# Designing a minibinder for a Bacillales nucleotidyltransferase family protein

Target sequence: MNTTEEVTLFLENDDELMRLLTTVASLNLPDWWICAGYVRAKIWDDVHGYPVPTPTEDVDVIYFDQSHNDEAIEKEYEAQLYALLPNVAWSVKNQARMHLVNQLPPYQSATDALAHFPETVTAIGVSLDNSGRLKLAAPYGIDDIIGLKLRPTPAFEDGSPHHHIYQARIQNKNWQATWPKLQEVDVTRHGL

Starting binder: MDDEEEAYRIYKEAKRIFRELIAIAAENGDDEKMRRLIELYVALYRIFRKINGNFDFLYYEDR

Structure prediction before any mutation:
Amino acid sequence: MNTTEEVTLFLENDDELMRLLTTVASLNLPDWWICAGYVRAKIWDDVHGYPVPTPTEDVDVIYFDQSHNDEAIEKEYEAQLYALLPNVAWSVKNQARMHLVNQLPPYQSATDALAHFPETVTAIGVSLDNSGRLKLAAPYGIDDIIGLKLRPTPAFEDGSPHHHIYQARIQNKNWQATWPKLQEVDVTRHGL
Amino acid sequence: MDDEEEAYRIYKEAKRIFRELIAIAAENGDDEKMRRLIELYVALYRIFRKINGNFDFLYYEDR
């Protein structure tokens, strides 16, 4: 895989992911995406040539609704998803409130919130269009994801007030134990 | 370890246990138990907020 179109077709051919997307679509959430670790793992498994999916973590669902942004509403959507697919570790977060939790400026959309995730490889989401076809959001492209490069997004770069969150995640997530070809980009040489 | 970190750790473990119990009830075809466990899973969040008094999750830990 080398292009956004190839990544999109790869993900659309994943029956498990398409079942999850169809299930989330039934909630009729505004500006919704399945994102981050679940999507990232599907791509990293393929780039490593793994014949069987690695164990899945949470399935992260995001949406953007400024009109109904109480966290309790997210838990009601989680309950609906558990009733539909009880074996999936659902997480539902309205990005219209998450800037408060993340101590960032307000987001303009779910994909704007993706652009403020800690790593470029985490800033990826998938949804369905009106015809039921998979659509991909990757604010920083797919090159770091397929190239196995660990790099902060601008909000988490060295010198930002949140850089320590990126550093802690790289140290604690231990992604290289599952995906040993991952390489952290040397940020100390950035801007030479 | 401070009280907020310990409460958050306990909440994560309880959440994991409820997710597992929901999945087992679904496997067994026990729809009534599954529905009750989902209700308790939602209630766990409310109990945690009430006990903790501080709702400062490390949101990025779960991504």
């Amino acid at each position: 895989m080398n292009t956004t179109e190839e990544v999109t077709l790869f993900l659309e051919n994943d029956d498990e992911l398409m079942r999850l997307l169809t299930t989330v679509a039934s909630l009729n959430l505004p500006d919704w995406w399945i994102c981050a670790g679940y999507v990232r793992a599907k791509i990293w498994d393929d780039v490593h040539g793994y014949p069987v999916p690695t164990p899945t973590e949470d399935v992260d669902v995001i949406y953007f609704d400024q009109s109904h942004n109480d966290e309790a509403i997210e838990k009601e959507y989680e309950a609906q998803l558990y009733a539909l697919l009880p074996n999936v570790a659902w997480s539902v977060k309205n990005q219209a409130r998450m800037h408060l939790v993340n101590q960032l400026p307000p987001y303009q959309s779910a994909t704007d919130a993706l652009a403020h995730f800690p790593e470029t490889v985490t800033a990826i989401g998938v949804s369905l269009d009106n015809s039921g076809r998979l659509k991909l959001a990757a604010p920083y492209g797919i090159d770091d994801i397929i190239g196995l490069k660990l790099r902060p997004t601008p909000a988490f770069e060295d010198g930002s007030p949140h850089h320590h969150i990126y550093q802690a995640r790289i140290q604690n997530k231990n992604w290289q134990a599952t995906w040993p070809k991952l390489q952290e980009v040397d940020v100390t040489r950035h801007g030479l | 370890m401070d009280d907020e970190e310990e409460a958050y750790r306990i909440y994560k473990e309880a959440k994991r246990i409820f997710r597992e119990l929901i999945a087992i009830a679904a496997e067994n075809g026990d729809d009534e138990k599954m529905r009750r466990l989902i209700e308790l899973y939602v209630a766990l969040y409310r109990i945690f907020r009430k006990i903790n008094g501080n709702f400062d999750f490390l949101y990025y830990e779960d991504r």

All structures here are computed, so every effect on binding is a prediction rather than a measurement.

## The binder's third helix and tail

Does the p.Tyr59Glu variant bind better or worse than the starting design? Better; predicted binding improves. In the binder's third helix, Tyr59 rests against target Lys93 and Met98, whereas glutamate forms salt bridges with target Lys75 and Lys93. A negative charge plausibly suits these lysines better than an aromatic ring does. The variant becomes the current lead.

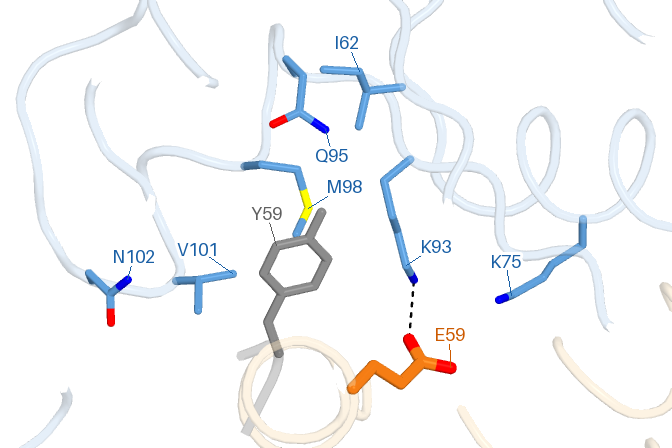
Close-up of p.Tyr59Glu with target Lys75, Lys93 and Met98, showing the old side chain in gray, the new in orange and target residues in blue. The close-ups each come from a single predicted structure, whose polar contacts are dashed; the discussion ignores those that don't recur across predictions.

Suppose p.Arg19Ile and p.Arg63Ile are introduced together. What happens to binding? It is predicted to improve. In the first helix, Ile19 keeps the arginine's contact with target Tyr82 but gives up Ala89. At the tail, Arg63 offers only backbone hydrogen bonds, to target Arg169 and Lys173. Ile63 bonds through its backbone to Arg40 and Arg169 and also nestles against target Ala36, Asp60, Phe117 and Thr122. That added packing may help, though the trial cannot separate the mutations. Both are kept.

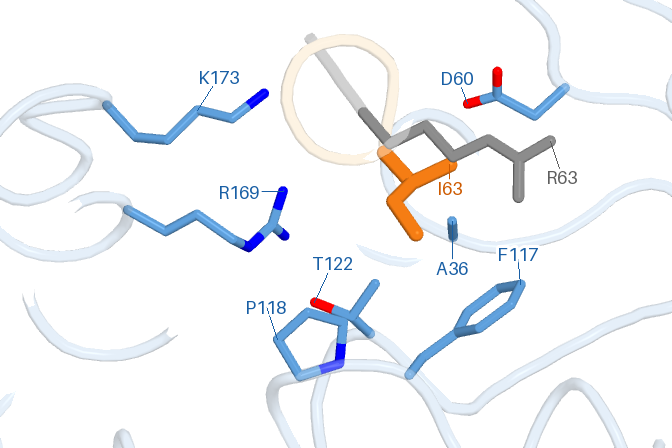
Close-up of p.Arg63Ile with target Ala36, Asp60, Phe117, Thr122 and Arg169.

After p.Arg49Phe and p.Glu59Ala, does the binder attach better than the current lead? No, it is predicted to attach far less well. In the lead, Arg49 of the second helix pairs with target Glu71, and Glu59 now lies against target Met98. Both mutations remove a charge, but the variant has no reliable modelled placement, so the cause stays open. Neither is kept.

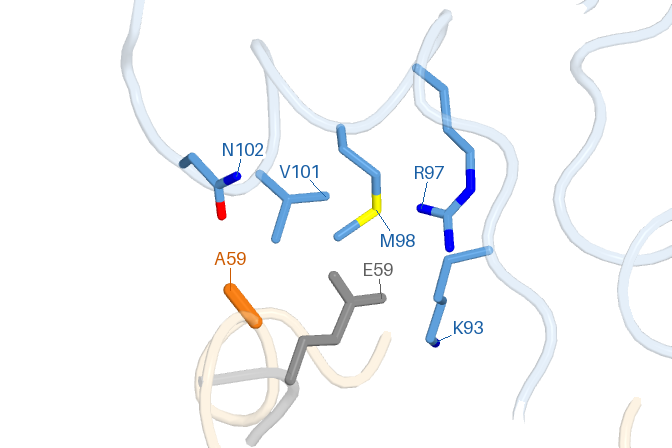
Close-up of p.Glu59Ala with target Lys93, Arg97 and Met98.

## The helical face around target Tyr82 and Ala83

Is the variant with p.Ile22Trp and p.Tyr45Gln a better or worse binder? Much worse; predicted binding drops sharply. Binder Ile22 touches target Ala83, while Tyr45 hydrogen-bonds to target Glu71 and leans on Lys75. Tryptophan may be too bulky, or glutamine may fail to replace the ring's packing. With no dependable bound structure, both ideas are guesses, and the lead stands.

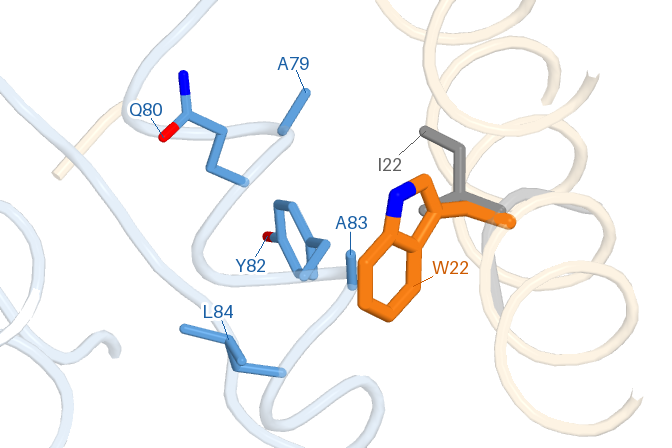
Close-up of p.Ile22Trp, overlaid on the earlier pose, with target Ala79, Tyr82 and Ala83.

What if p.Tyr41Met is introduced alone? Binding is expected to weaken. Tyr41, in the binder's second helix, hydrogen-bonds to target Glu78 and sits against Ala79 and Tyr82. Methionine retains only the Tyr82 contact, and the first helix's contacts shift. Losing the hydroxyl and some packing probably explains the decline. Tyrosine stays.

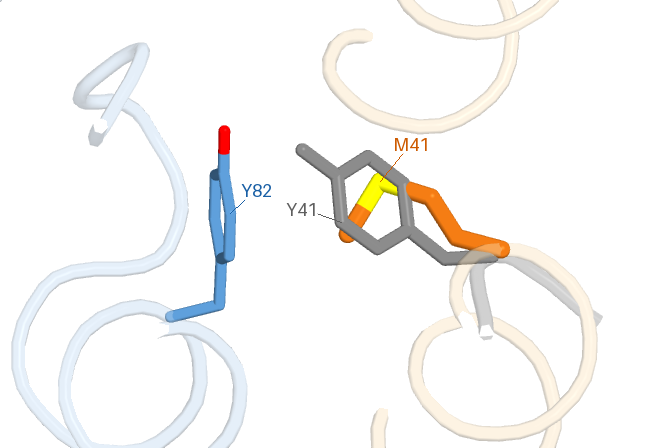
Close-up of p.Tyr41Met with target Tyr82, the old binder overlaid on the new pose.

Does p.Ala26Trp make the binder attach better? No, far less well in the prediction. Ala26, in the binder's first helix, fits against target Ala83, yet the much larger tryptophan only grazes it. Binder Ile22, Tyr41 and Val42 also lose contact with target Ala83, Ala79 and Ala72, respectively. The bulky ring seems to pry the helices away from the target, and the mutation is dropped.

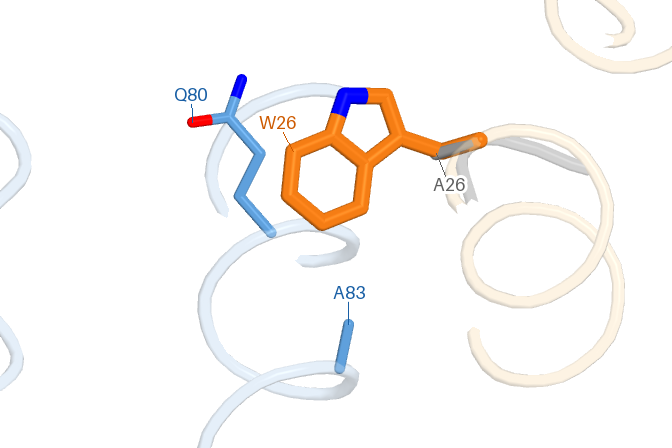
Close-up of p.Ala26Trp with target Gln80 and Ala83, the old binder overlaid on the new pose.

How does the variant with p.Ala26Gly and p.Glu59Met compare with the current lead? It is much worse; modelled binding falls steeply. Gly26 loses the contact with target Ala83. Met59 leaves target Met98 for Asn102, Gln103 and Ile165, and neighboring binder Tyr60 rearranges its contacts. Glycine can destabilize a helix, and methionine cannot pair with lysines, so either could be responsible. Both are discarded.

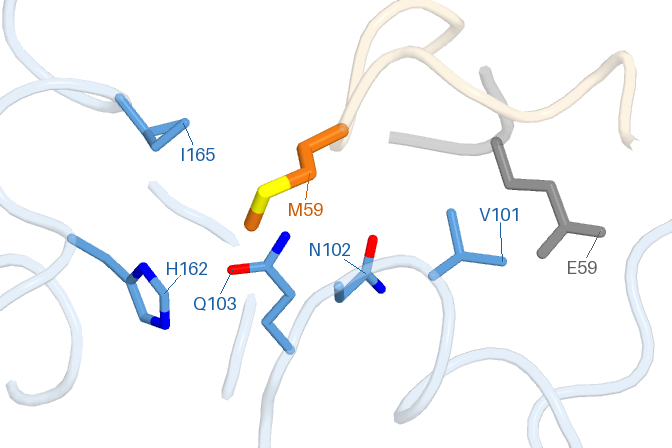
Close-up of p.Glu59Met with target Asn102, Gln103 and Ile165, the old binder overlaid on the new pose.

Suppose the binder receives p.Ala23Arg and p.Tyr45Gly. What becomes of binding? It is predicted to weaken greatly. Ala23 touches target Pro86, and Tyr45 engages target Glu71 and Lys75, but neither replacement holds a lasting contact. Binder Ala26 also parts from target Ala83. Stripping away the tyrosine side chain looks costly, although the arginine may contribute too. The lead is unchanged.

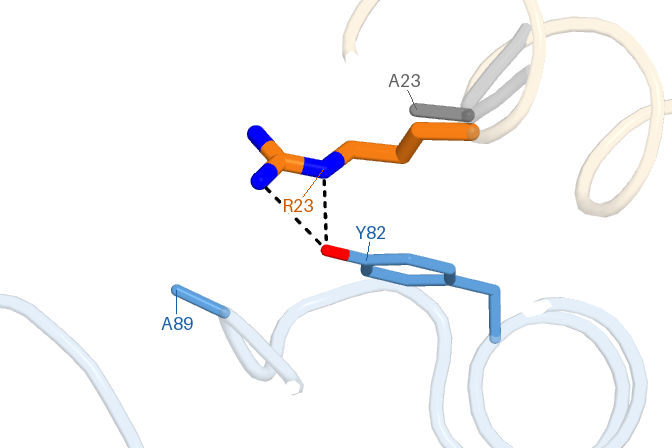
Close-up of p.Ala23Arg with target Tyr82 and Ala89, the old binder overlaid on the new pose.

With p.Ala26Gln and p.Tyr60Phe, does the binder attach better than before? No, the prediction is much poorer. Glutamine adds bulk where binder Ala26 meets target Ala83. In the lead, Tyr60 lies among target Pro118, Phe156 and Ile165 and hydrogen-bonds to Asn102, a bond that phenylalanine's side chain cannot make. The variant's placement is too uncertain to show which change matters, and neither carries forward.

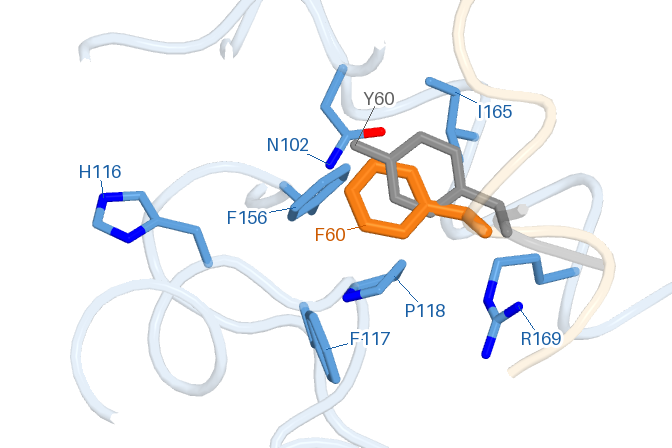
Close-up of p.Tyr60Phe with target Asn102, Pro118, Phe156 and Ile165.

Do p.Ala23Met and p.Ile38Lys give a better or worse binder? Far worse; expected binding drops heavily. Binder Ala23 and Ile38 make nonpolar contacts with target Pro86 and Ala79, respectively. Methionine may crowd the first site, and lysine may bury a charge at the second, but no trustworthy bound structure emerges to test either idea. Both are set aside.

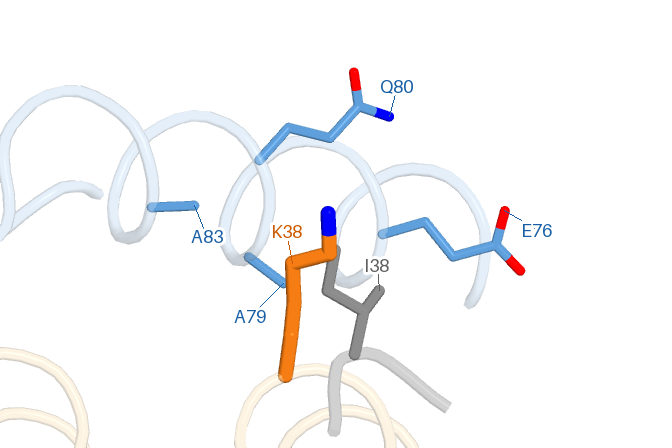
Close-up of p.Ile38Lys with target Glu76, Ala79 and Ala83.

## The second helix and the edges of the interface

What happens if p.Arg46Leu and p.Gly53Arg are introduced? Binding is predicted to improve. Arg46, in the binder's second helix, has no consistent target partner, whereas leucine settles against target Ala72. Position 53, in a binder loop, makes no stable contact before or after. The new nonpolar contact is the visible explanation, but the trial does not isolate it. Both mutations join the current lead.

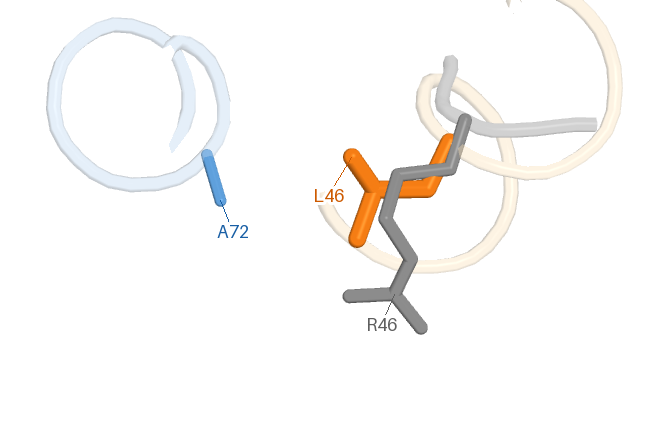
Close-up of p.Arg46Leu with target Ala72.

After p.Tyr41Phe, does the binder attach better? No, it is computed to attach far less well. Binder Tyr41 here touches target Lys75, Ala79 and Tyr82 and hydrogen-bonds to Glu78. Phenylalanine keeps only Ala79. Since the methionine variant also loses that bond, the hydroxyl probably anchors this side chain. The contacts do not clearly explain why phenylalanine suffers the larger drop. Tyr41 is retained.

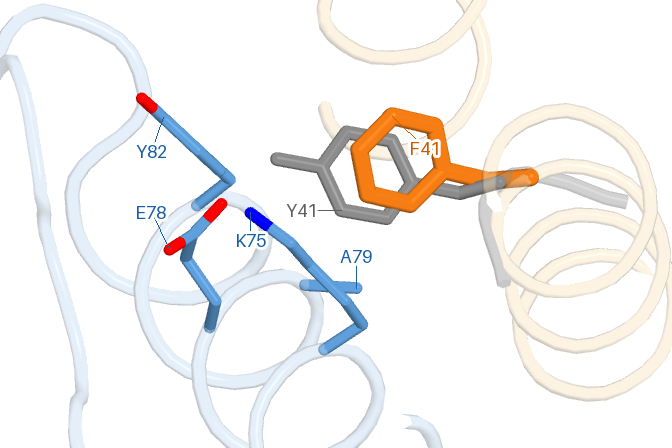
Close-up of p.Tyr41Phe with target Lys75, Glu78, Ala79 and Tyr82.

Does the variant carrying p.Met34Leu and p.Asp62His bind better or worse? Better; modelled binding improves. In the binder's second helix, Leu34 touches target Ala83 just as methionine does. In the third, Asp62 places a negative charge near target Asp58, whereas histidine rests against that residue and hydrogen-bonds to it. Exchanging repulsion for attraction is a plausible reason, though leucine may also help. This pair is carried forward.

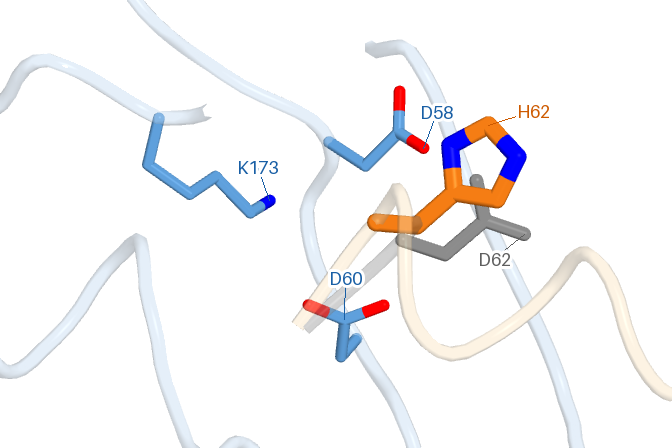
Close-up of p.Asp62His with target Asp58, Asp60 and Lys173.

Suppose p.Arg49Asp is introduced. What does binding do? It is predicted to change little. Binder Arg49's salt bridge with target Glu71 gives way to a like-charge pairing. Binder Lys15 also loses its bridge to target Glu78, and Leu46 its contact with target Ala72. The contacts do not explain this tolerance. It suggests that the Arg49 bridge is dispensable, and that its loss alone does not account for the earlier p.Arg49Phe and p.Glu59Ala result. The lead keeps arginine.

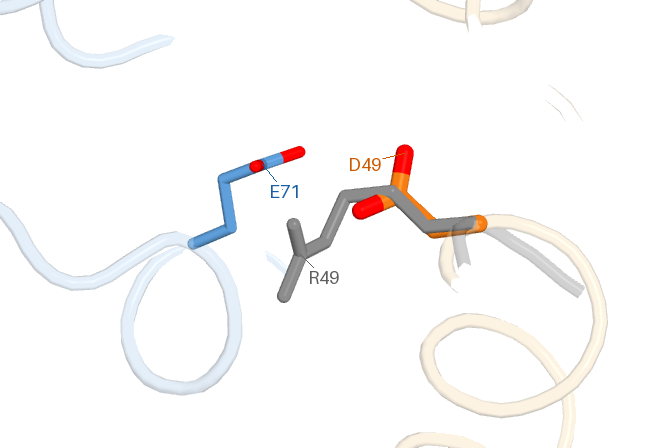
Close-up of p.Arg49Asp with target Glu71.

With p.Ile17Glu and p.Ile51Leu, does the binder attach better than the current lead? No, about as before in the prediction. These positions, in the binder's first and second helices, have no persistent target contact with either the old or the new side chains, which fits the neutral result. Neither mutation is adopted.

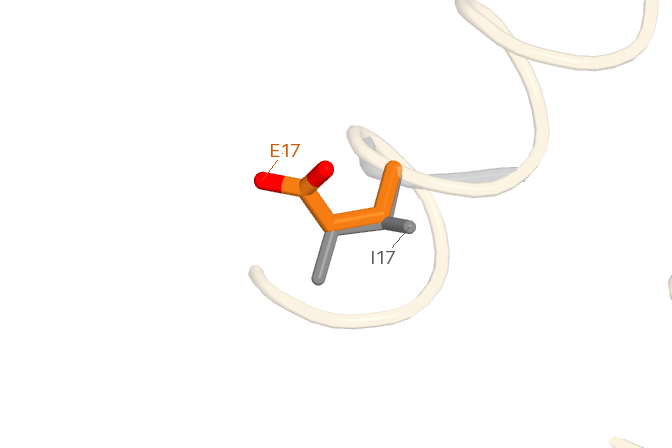
Close-up of p.Ile17Glu, with no target residue near enough to be drawn.

## What the target wants from a binder

The best design combines p.Arg19Ile, p.Met34Leu, p.Arg46Leu, p.Gly53Arg, p.Tyr59Glu, p.Asp62His and p.Arg63Ile. It is predicted to bind far better than the starting design, with a confidently modelled interface.

Final binder: MDDEEEAYRIYKEAKRIFIELIAIAAENGDDEKLRRLIELYVALYLIFRKINRNFDFLEYEHI

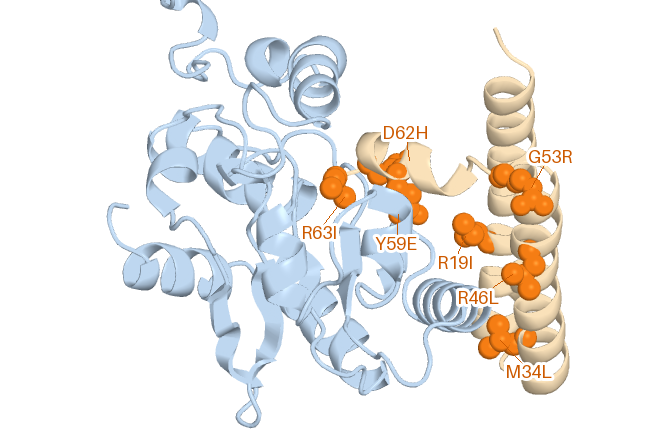
The final complex, with the target in pale blue, the binder in pale orange and side chains that differ from the start as orange spheres.

The predictions favor a close, largely nonpolar fit along the target helix bearing Ala72, Ala79, Tyr82 and Ala83. Binder Ile19, Ile22, Leu34, Ile38, Val42 and Leu46 supply that surface, with small alanines at 23 and 26 facing target Pro86 and Ala83. Binder Tyr41 adds both packing and a hydrogen bond to target Glu78, and is the best-supported requirement. Tyr45 appears to serve similarly at target Glu71, though it is only ever changed alongside another residue.

Toward the binder's tail, the predictions favor glutamate at 59 near target Lys93. With less direct evidence, they favor tyrosine at 60 beside target Asn102 and Phe156, a hydrogen-bonding, nonacidic residue at 62 opposite target Asp58, and a branched hydrophobic residue at 63 against target Phe117.

They argue against a bulky residue at binder position 26 and against losing the hydroxyl at 41. Paired mutations also counsel caution with larger residues at 22 and 23, a charge at 38, and glycine at helical contact positions.